A binder to this site on a LysR family helix-turn-helix regulatory protein from Bacillales faced a problem of mixed chemistry: the largely helical surface interspersed basic and acidic side chains with nonpolar ones, so a charge that complemented one residue could repel its neighbor.

Target sequence: MELRHLKTFRTVAKRGGFTRAGEELGYAQSTITSHIHALEEELGSPLFDRLGKRTVLTEAGQRLLPYAEEMDRLSREAAETVVTEETPSGPLRIGAPESLLVYRLPTILYEYR

Starting antibody Fv: VH: EVQLVESGGGLIQPGGSLRLSCAASGLTLSDYDMSWVRQAPGKGLEWVSVIRVLGRTFYADSVKGRFTISRDNSKNTLYLQMNSLRAEDTAVYYCARPSFPEPSWGQGTLVTVSS VL: DIQMTQSPSSLSASVGDRVTITCQASQDIDSRLNWYQQKPGKAPKLLIYDASYLQTGVPSRFSGSGSGTDFTFTISSLQPEDIATYYCQQDYSAPYTFGQGTRLEIK

All structures and effects on binding were computed rather than measured experimentally. Numbering is sequential along each chain; antibody residues are marked heavy or light, and all others belong to the target. Each variant was made from, and compared with, the incumbent, the best design up to that point.

## Variant 1

Heavy R52D + light D50Y altered two salt-bridging residues: heavy R52 had paired with E70 while lying against R73, and light D50 with K14. Predicted affinity fell sharply. No reliable binding mode emerged; loss of either bridge could have contributed, but the pair did not separate their effects.

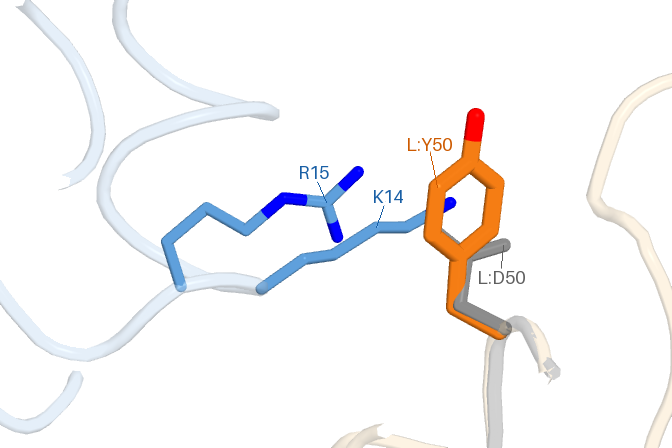
Light D50Y overlaid on the incumbent's pose near K14 and R15, with the old side chain gray, the new one orange and target residues blue. Here and below, any dashes link polar atoms that lie close in one sampled model; some don't hold up in repeat predictions, and the text doesn't count them.

## Variant 2

Light D50N alone exchanged the carboxylate paired with K14 for an amide. This was predicted to destabilize the complex severely, leaving the antibody's placement uncertain. Because asparagine nearly preserves aspartate's shape, the missing charge was the likely cause.

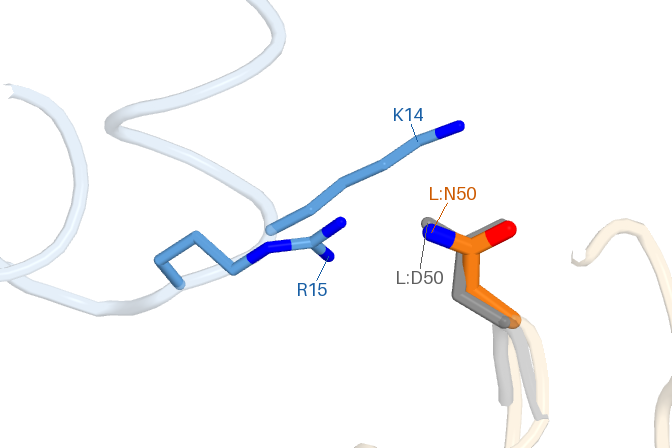
Light D50N overlaid on the incumbent's pose near K14 and R15.

## Variant 3

Heavy R52Y substituted an aromatic ring for the arginine contacting E70 and R73. Predicted affinity rose, and the variant became the incumbent. Tyrosine lay against both residues without a salt bridge; heavy R56 gained contact with L74 and approached R73, while heavy L54 lost E70. Removing a positive charge beside R73 while preserving packing probably outweighed the lost bridge.

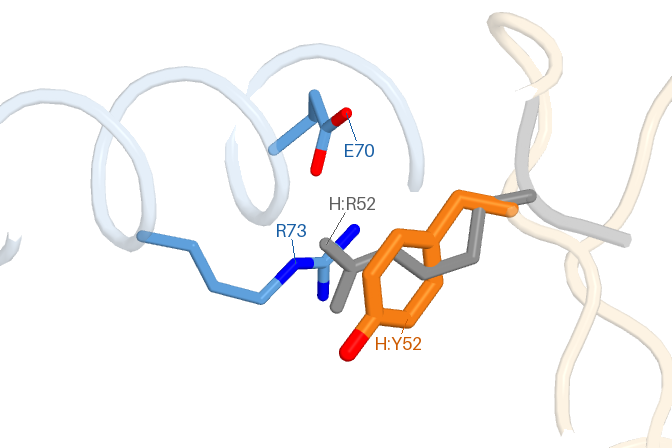
Heavy R52Y with E70 and R73.

## Variant 4

Heavy F100M replaced the ring resting on A13, K14 and L65 with a flexible thioether. Predicted affinity decreased. Methionine only grazed K14 and L65, the antibody shifted, and heavy Y52 lost contact with E70, suggesting that the broad ring had helped seat the interface.

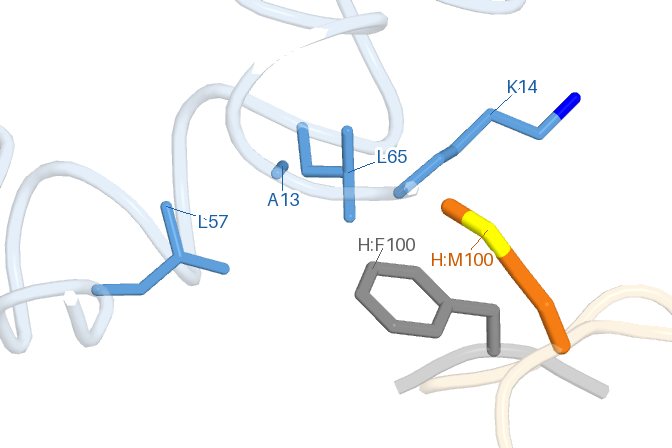
Heavy F100M with A13, K14, L57 and L65.

## Variant 5

Light D50A truncated an aspartate that now bridged to both K14 and R15. A large fall in predicted affinity followed. The complex could not be modelled reliably, plausibly because a methyl group offered these basic residues no countercharge.

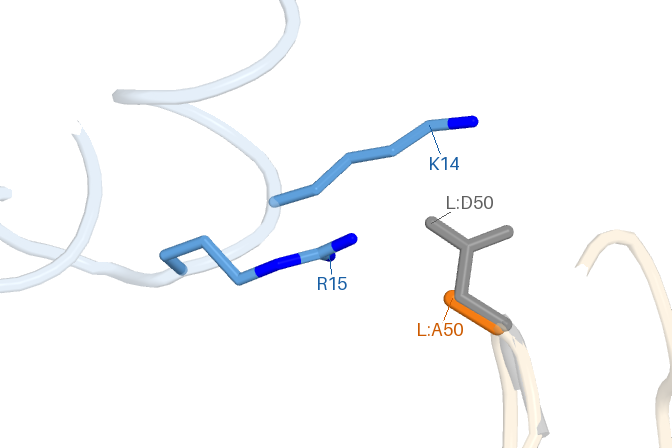
Light D50A overlaid on the incumbent's pose near K14 and R15.

## Variant 6

Heavy L54F enlarged the side chain lying against Y67 and was predicted to destabilize the complex. Phenylalanine contacted E70 and target L100 instead, while heavy Y52 lost E70 and heavy R56 lost L74. The added bulk appeared to disturb neighboring packing.

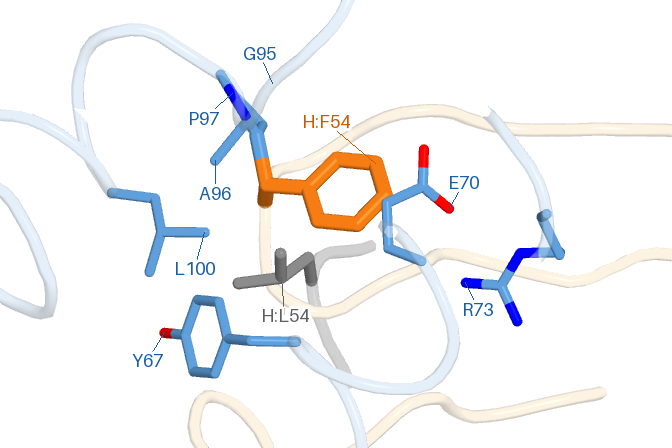
Heavy L54F with target residues including Y67, E70, R73 and L100.

## Variant 7

Heavy L54T exchanged the same leucine on Y67 for a smaller, polar residue. Predicted affinity increased, and the mutation was carried forward. Threonine retained Y67 and both packed against and hydrogen-bonded to E70, although light R32 lost a salt bridge to D72. Its methyl and hydroxyl groups probably suited this boundary between aromatic and acidic surface.

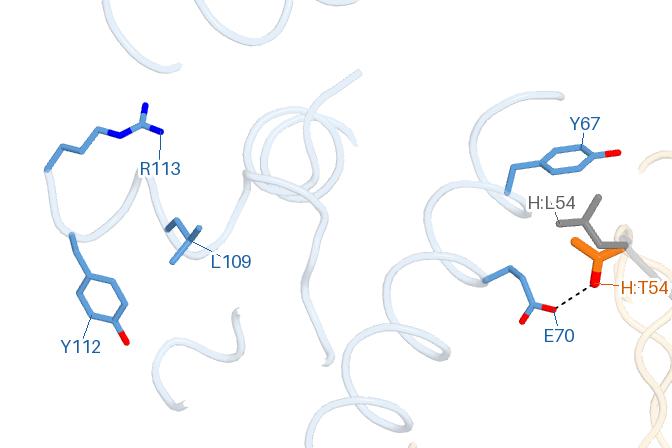
Heavy L54T with Y67, E70, L109, Y112 and R113.

## Variant 8

Light Y92G removed a ring that lay against R76, at a position whose backbone also hydrogen-bonded to that arginine. Predicted affinity fell. The backbone bond survived, and light R32 exchanged its bridge to E69 for one to D72. Lost ring packing, perhaps with greater loop flexibility, apparently outweighed new contacts by heavy P101 and light Y49.

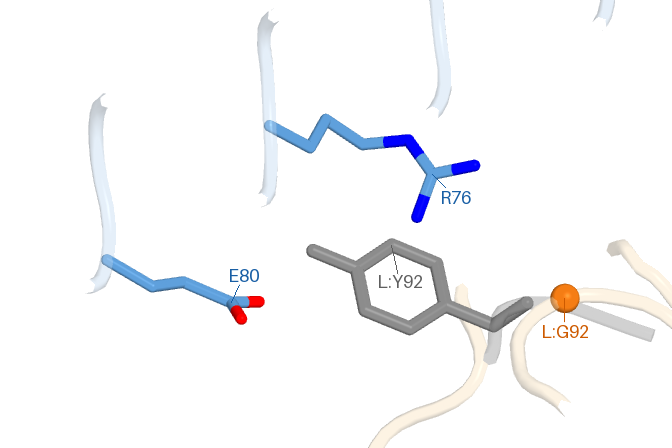
Light Y92G with R76 and E80.

## Variant 9

Heavy F100L put a branched aliphatic side chain where phenylalanine had covered A13, K14 and L65. The mutation was predicted to destabilize the complex. Like methionine, leucine made only glancing contact with K14 and L65, so hydrophobicity without the ring's size and shape seemed insufficient.

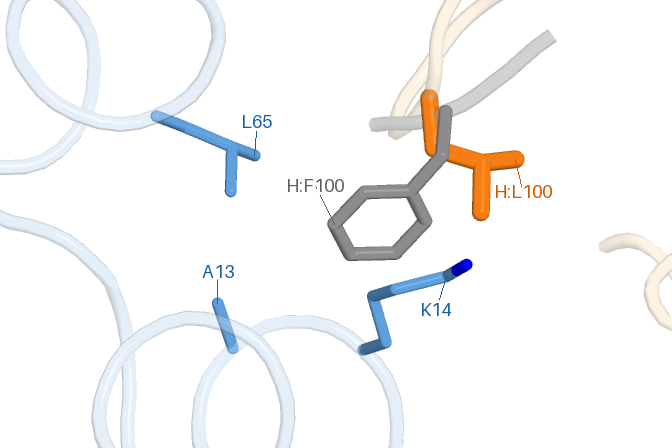
Heavy F100L with A13, K14 and L65.

## Variant 10

Light Y53E replaced a tyrosine that packed against and hydrogen-bonded to R15. Predicted affinity decreased steeply, and no dependable bound structure was obtained. Glutamate might have been expected to pair with arginine; lost ring packing or repulsion from nearby acids could have been responsible, but the cause remained unresolved.

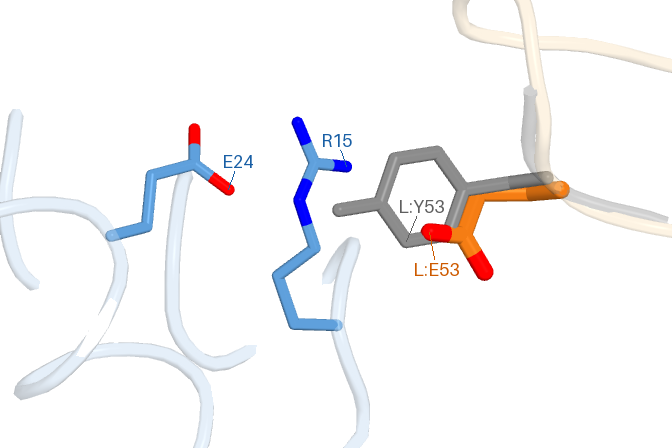
Light Y53E overlaid on the incumbent's pose near R15 and E24.

## Variant 11

Heavy Y52E introduced an acid where the ring had spanned E70 and R73. The result was a large decrease in predicted affinity, with no well-defined binding mode. Glutamate presumably sacrificed packing and repelled E70, consistent with a neutral residue being preferable between opposite charges.

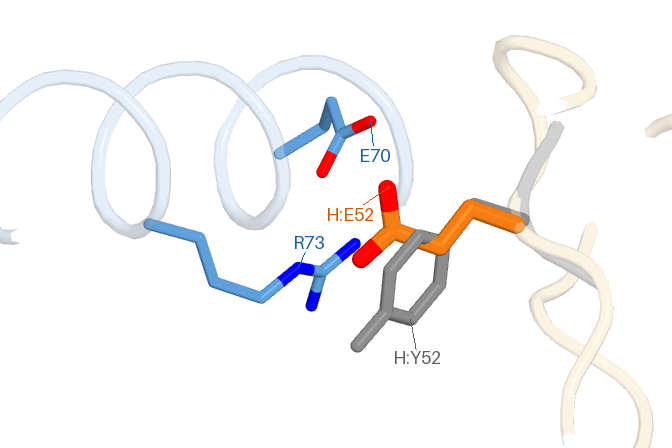
Heavy Y52E overlaid on the incumbent's pose near E70 and R73.

## Variant 12

Heavy D31Y + light S31T changed an aspartate that only brushed R63 and P66 and a serine without persistent target contact. The pair was predicted to stabilize the complex, and both mutations entered the incumbent. Heavy Y31 packed against R63, while light T31 grazed R15. Heavy Y32 also gained contact with Q62, and heavy P101 with L57 and L65. Broader packing was a plausible explanation, although neither mutation was tested alone.

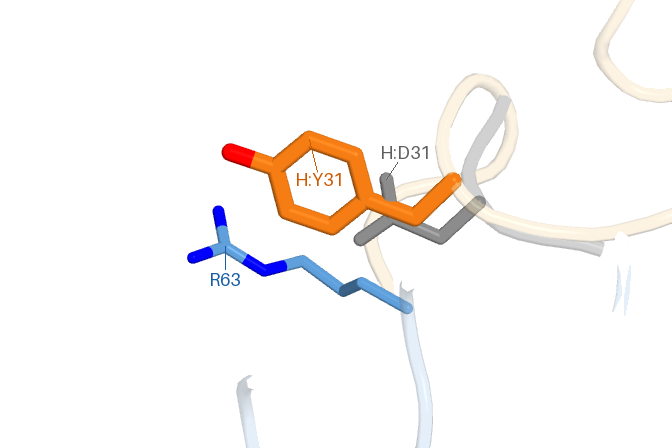
Heavy D31Y with R63.

## Variant 13

Heavy E102Q neutralized a glutamate hydrogen-bonded to Q62. Predicted affinity was essentially unchanged, and the incumbent stood. Glutamine made only marginal contact with Q62, suggesting that the bond and charge contributed little on balance.

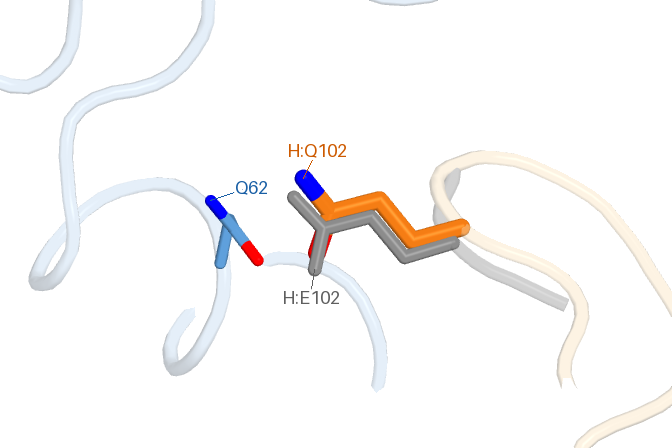
Heavy E102Q with Q62.

## Variant 14

Light R32Y + light Y53V replaced an arginine bridging E69 and D72 close to basic R10, K14 and R76, together with the tyrosine on R15. Predicted affinity held roughly steady, and neither mutation was retained. Light Y32 hydrogen-bonded to R10 and D72. Light V53 kept packing against R15, which gained hydrogen bonds from light S52 and the light D50 backbone. These bonds and reduced repulsion may have offset the lost salt bridges and tyrosine hydrogen bond.

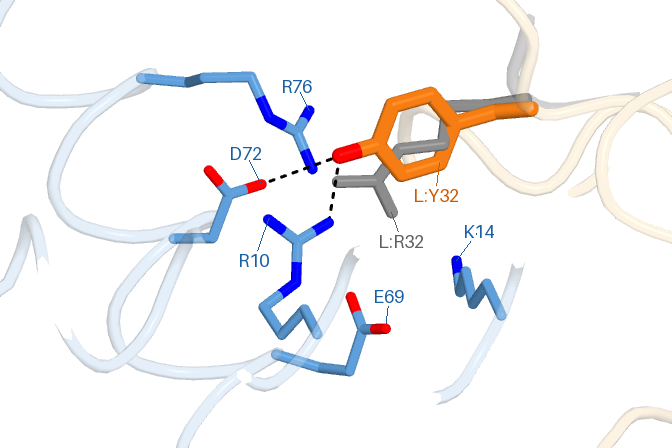
Light R32Y with R10, K14, E69, D72 and R76.

## Variant 15

Light D50W substituted an indole for the carboxylate then paired with R15. This was predicted to destabilize the complex greatly. The antibody shifted, with light W50 and light Y53 both lying against K14. As with the smaller replacements, loss of the negative charge was the likely reason.

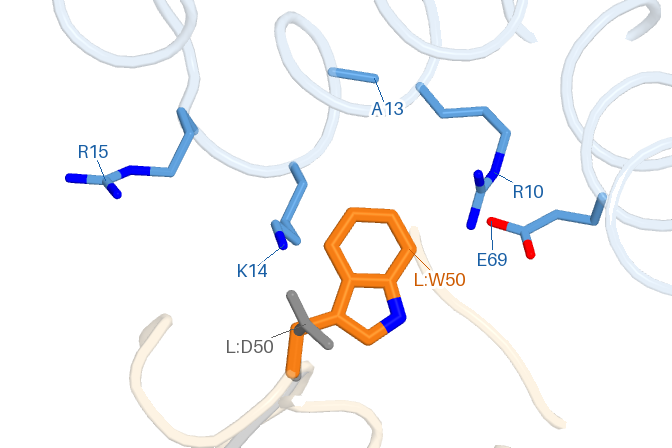
Light D50W with R10, A13, K14, R15 and E69.

## Variant 16

Heavy P101L replaced the proline resting on L57 and L65. Predicted affinity scarcely moved, so proline was kept. Leucine retained only L57, and heavy Y32 lost Q62; the contacts did not explain why these losses were tolerated.

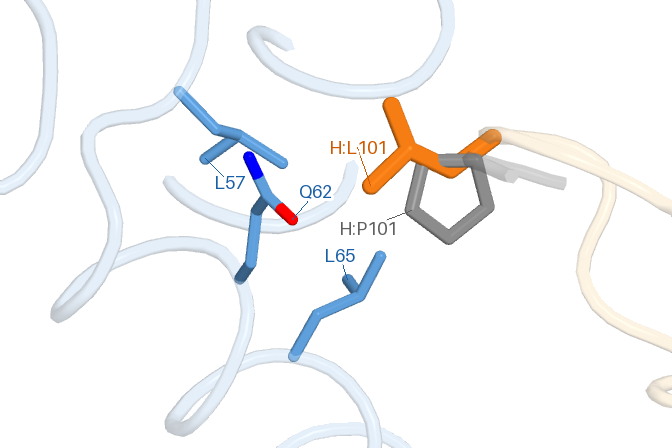
Heavy P101L with L57, Q62 and L65.

## Resulting design and site preferences

The best design carried heavy D31Y + heavy R52Y + heavy L54T + light S31T. Its interface was modelled with confidence, and its predicted affinity was far above that of the starting Fv.

Final sequence: VH: EVQLVESGGGLIQPGGSLRLSCAASGLTLSYYDMSWVRQAPGKGLEWVSVIYVTGRTFYADSVKGRFTISRDNSKNTLYLQMNSLRAEDTAVYYCARPSFPEPSWGQGTLVTVSS VL: DIQMTQSPSSLSASVGDRVTITCQASQDIDTRLNWYQQKPGKAPKLLIYDASYLQTGVPSRFSGSGSGTDFTFTISSLQPEDIATYYCQQDYSAPYTFGQGTRLEIK

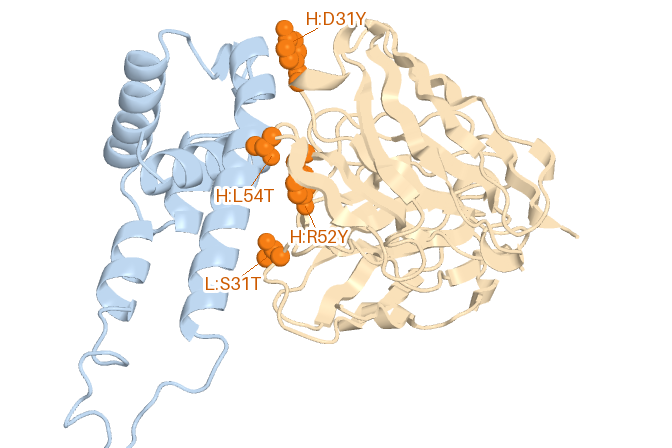
The final complex, with the target pale blue, the antibody pale orange and side chains differing from the start as orange spheres.

The predictions favored an acid at light 50 facing K14 and R15, supported by aromatic packing: heavy Y52 across E70 and R73, heavy F100 over A13, K14 and L65, and light Y92 against R76. At heavy 54 they preferred a small hydrogen-bonding residue beside Y67 and E70. Heavy Y31 and light T31 were favored as a pair, and salt bridges from heavy D33 and heavy R56 persisted untested.

Heavy 101 and heavy 102 each tolerated the substitution tried, as did light 32 and light 53 when changed together to neutral residues. The predictions argued against neutralizing light 50, placing acids at heavy 52 or light 53, enlarging heavy 54, and removing the rings at heavy 100 or light 92.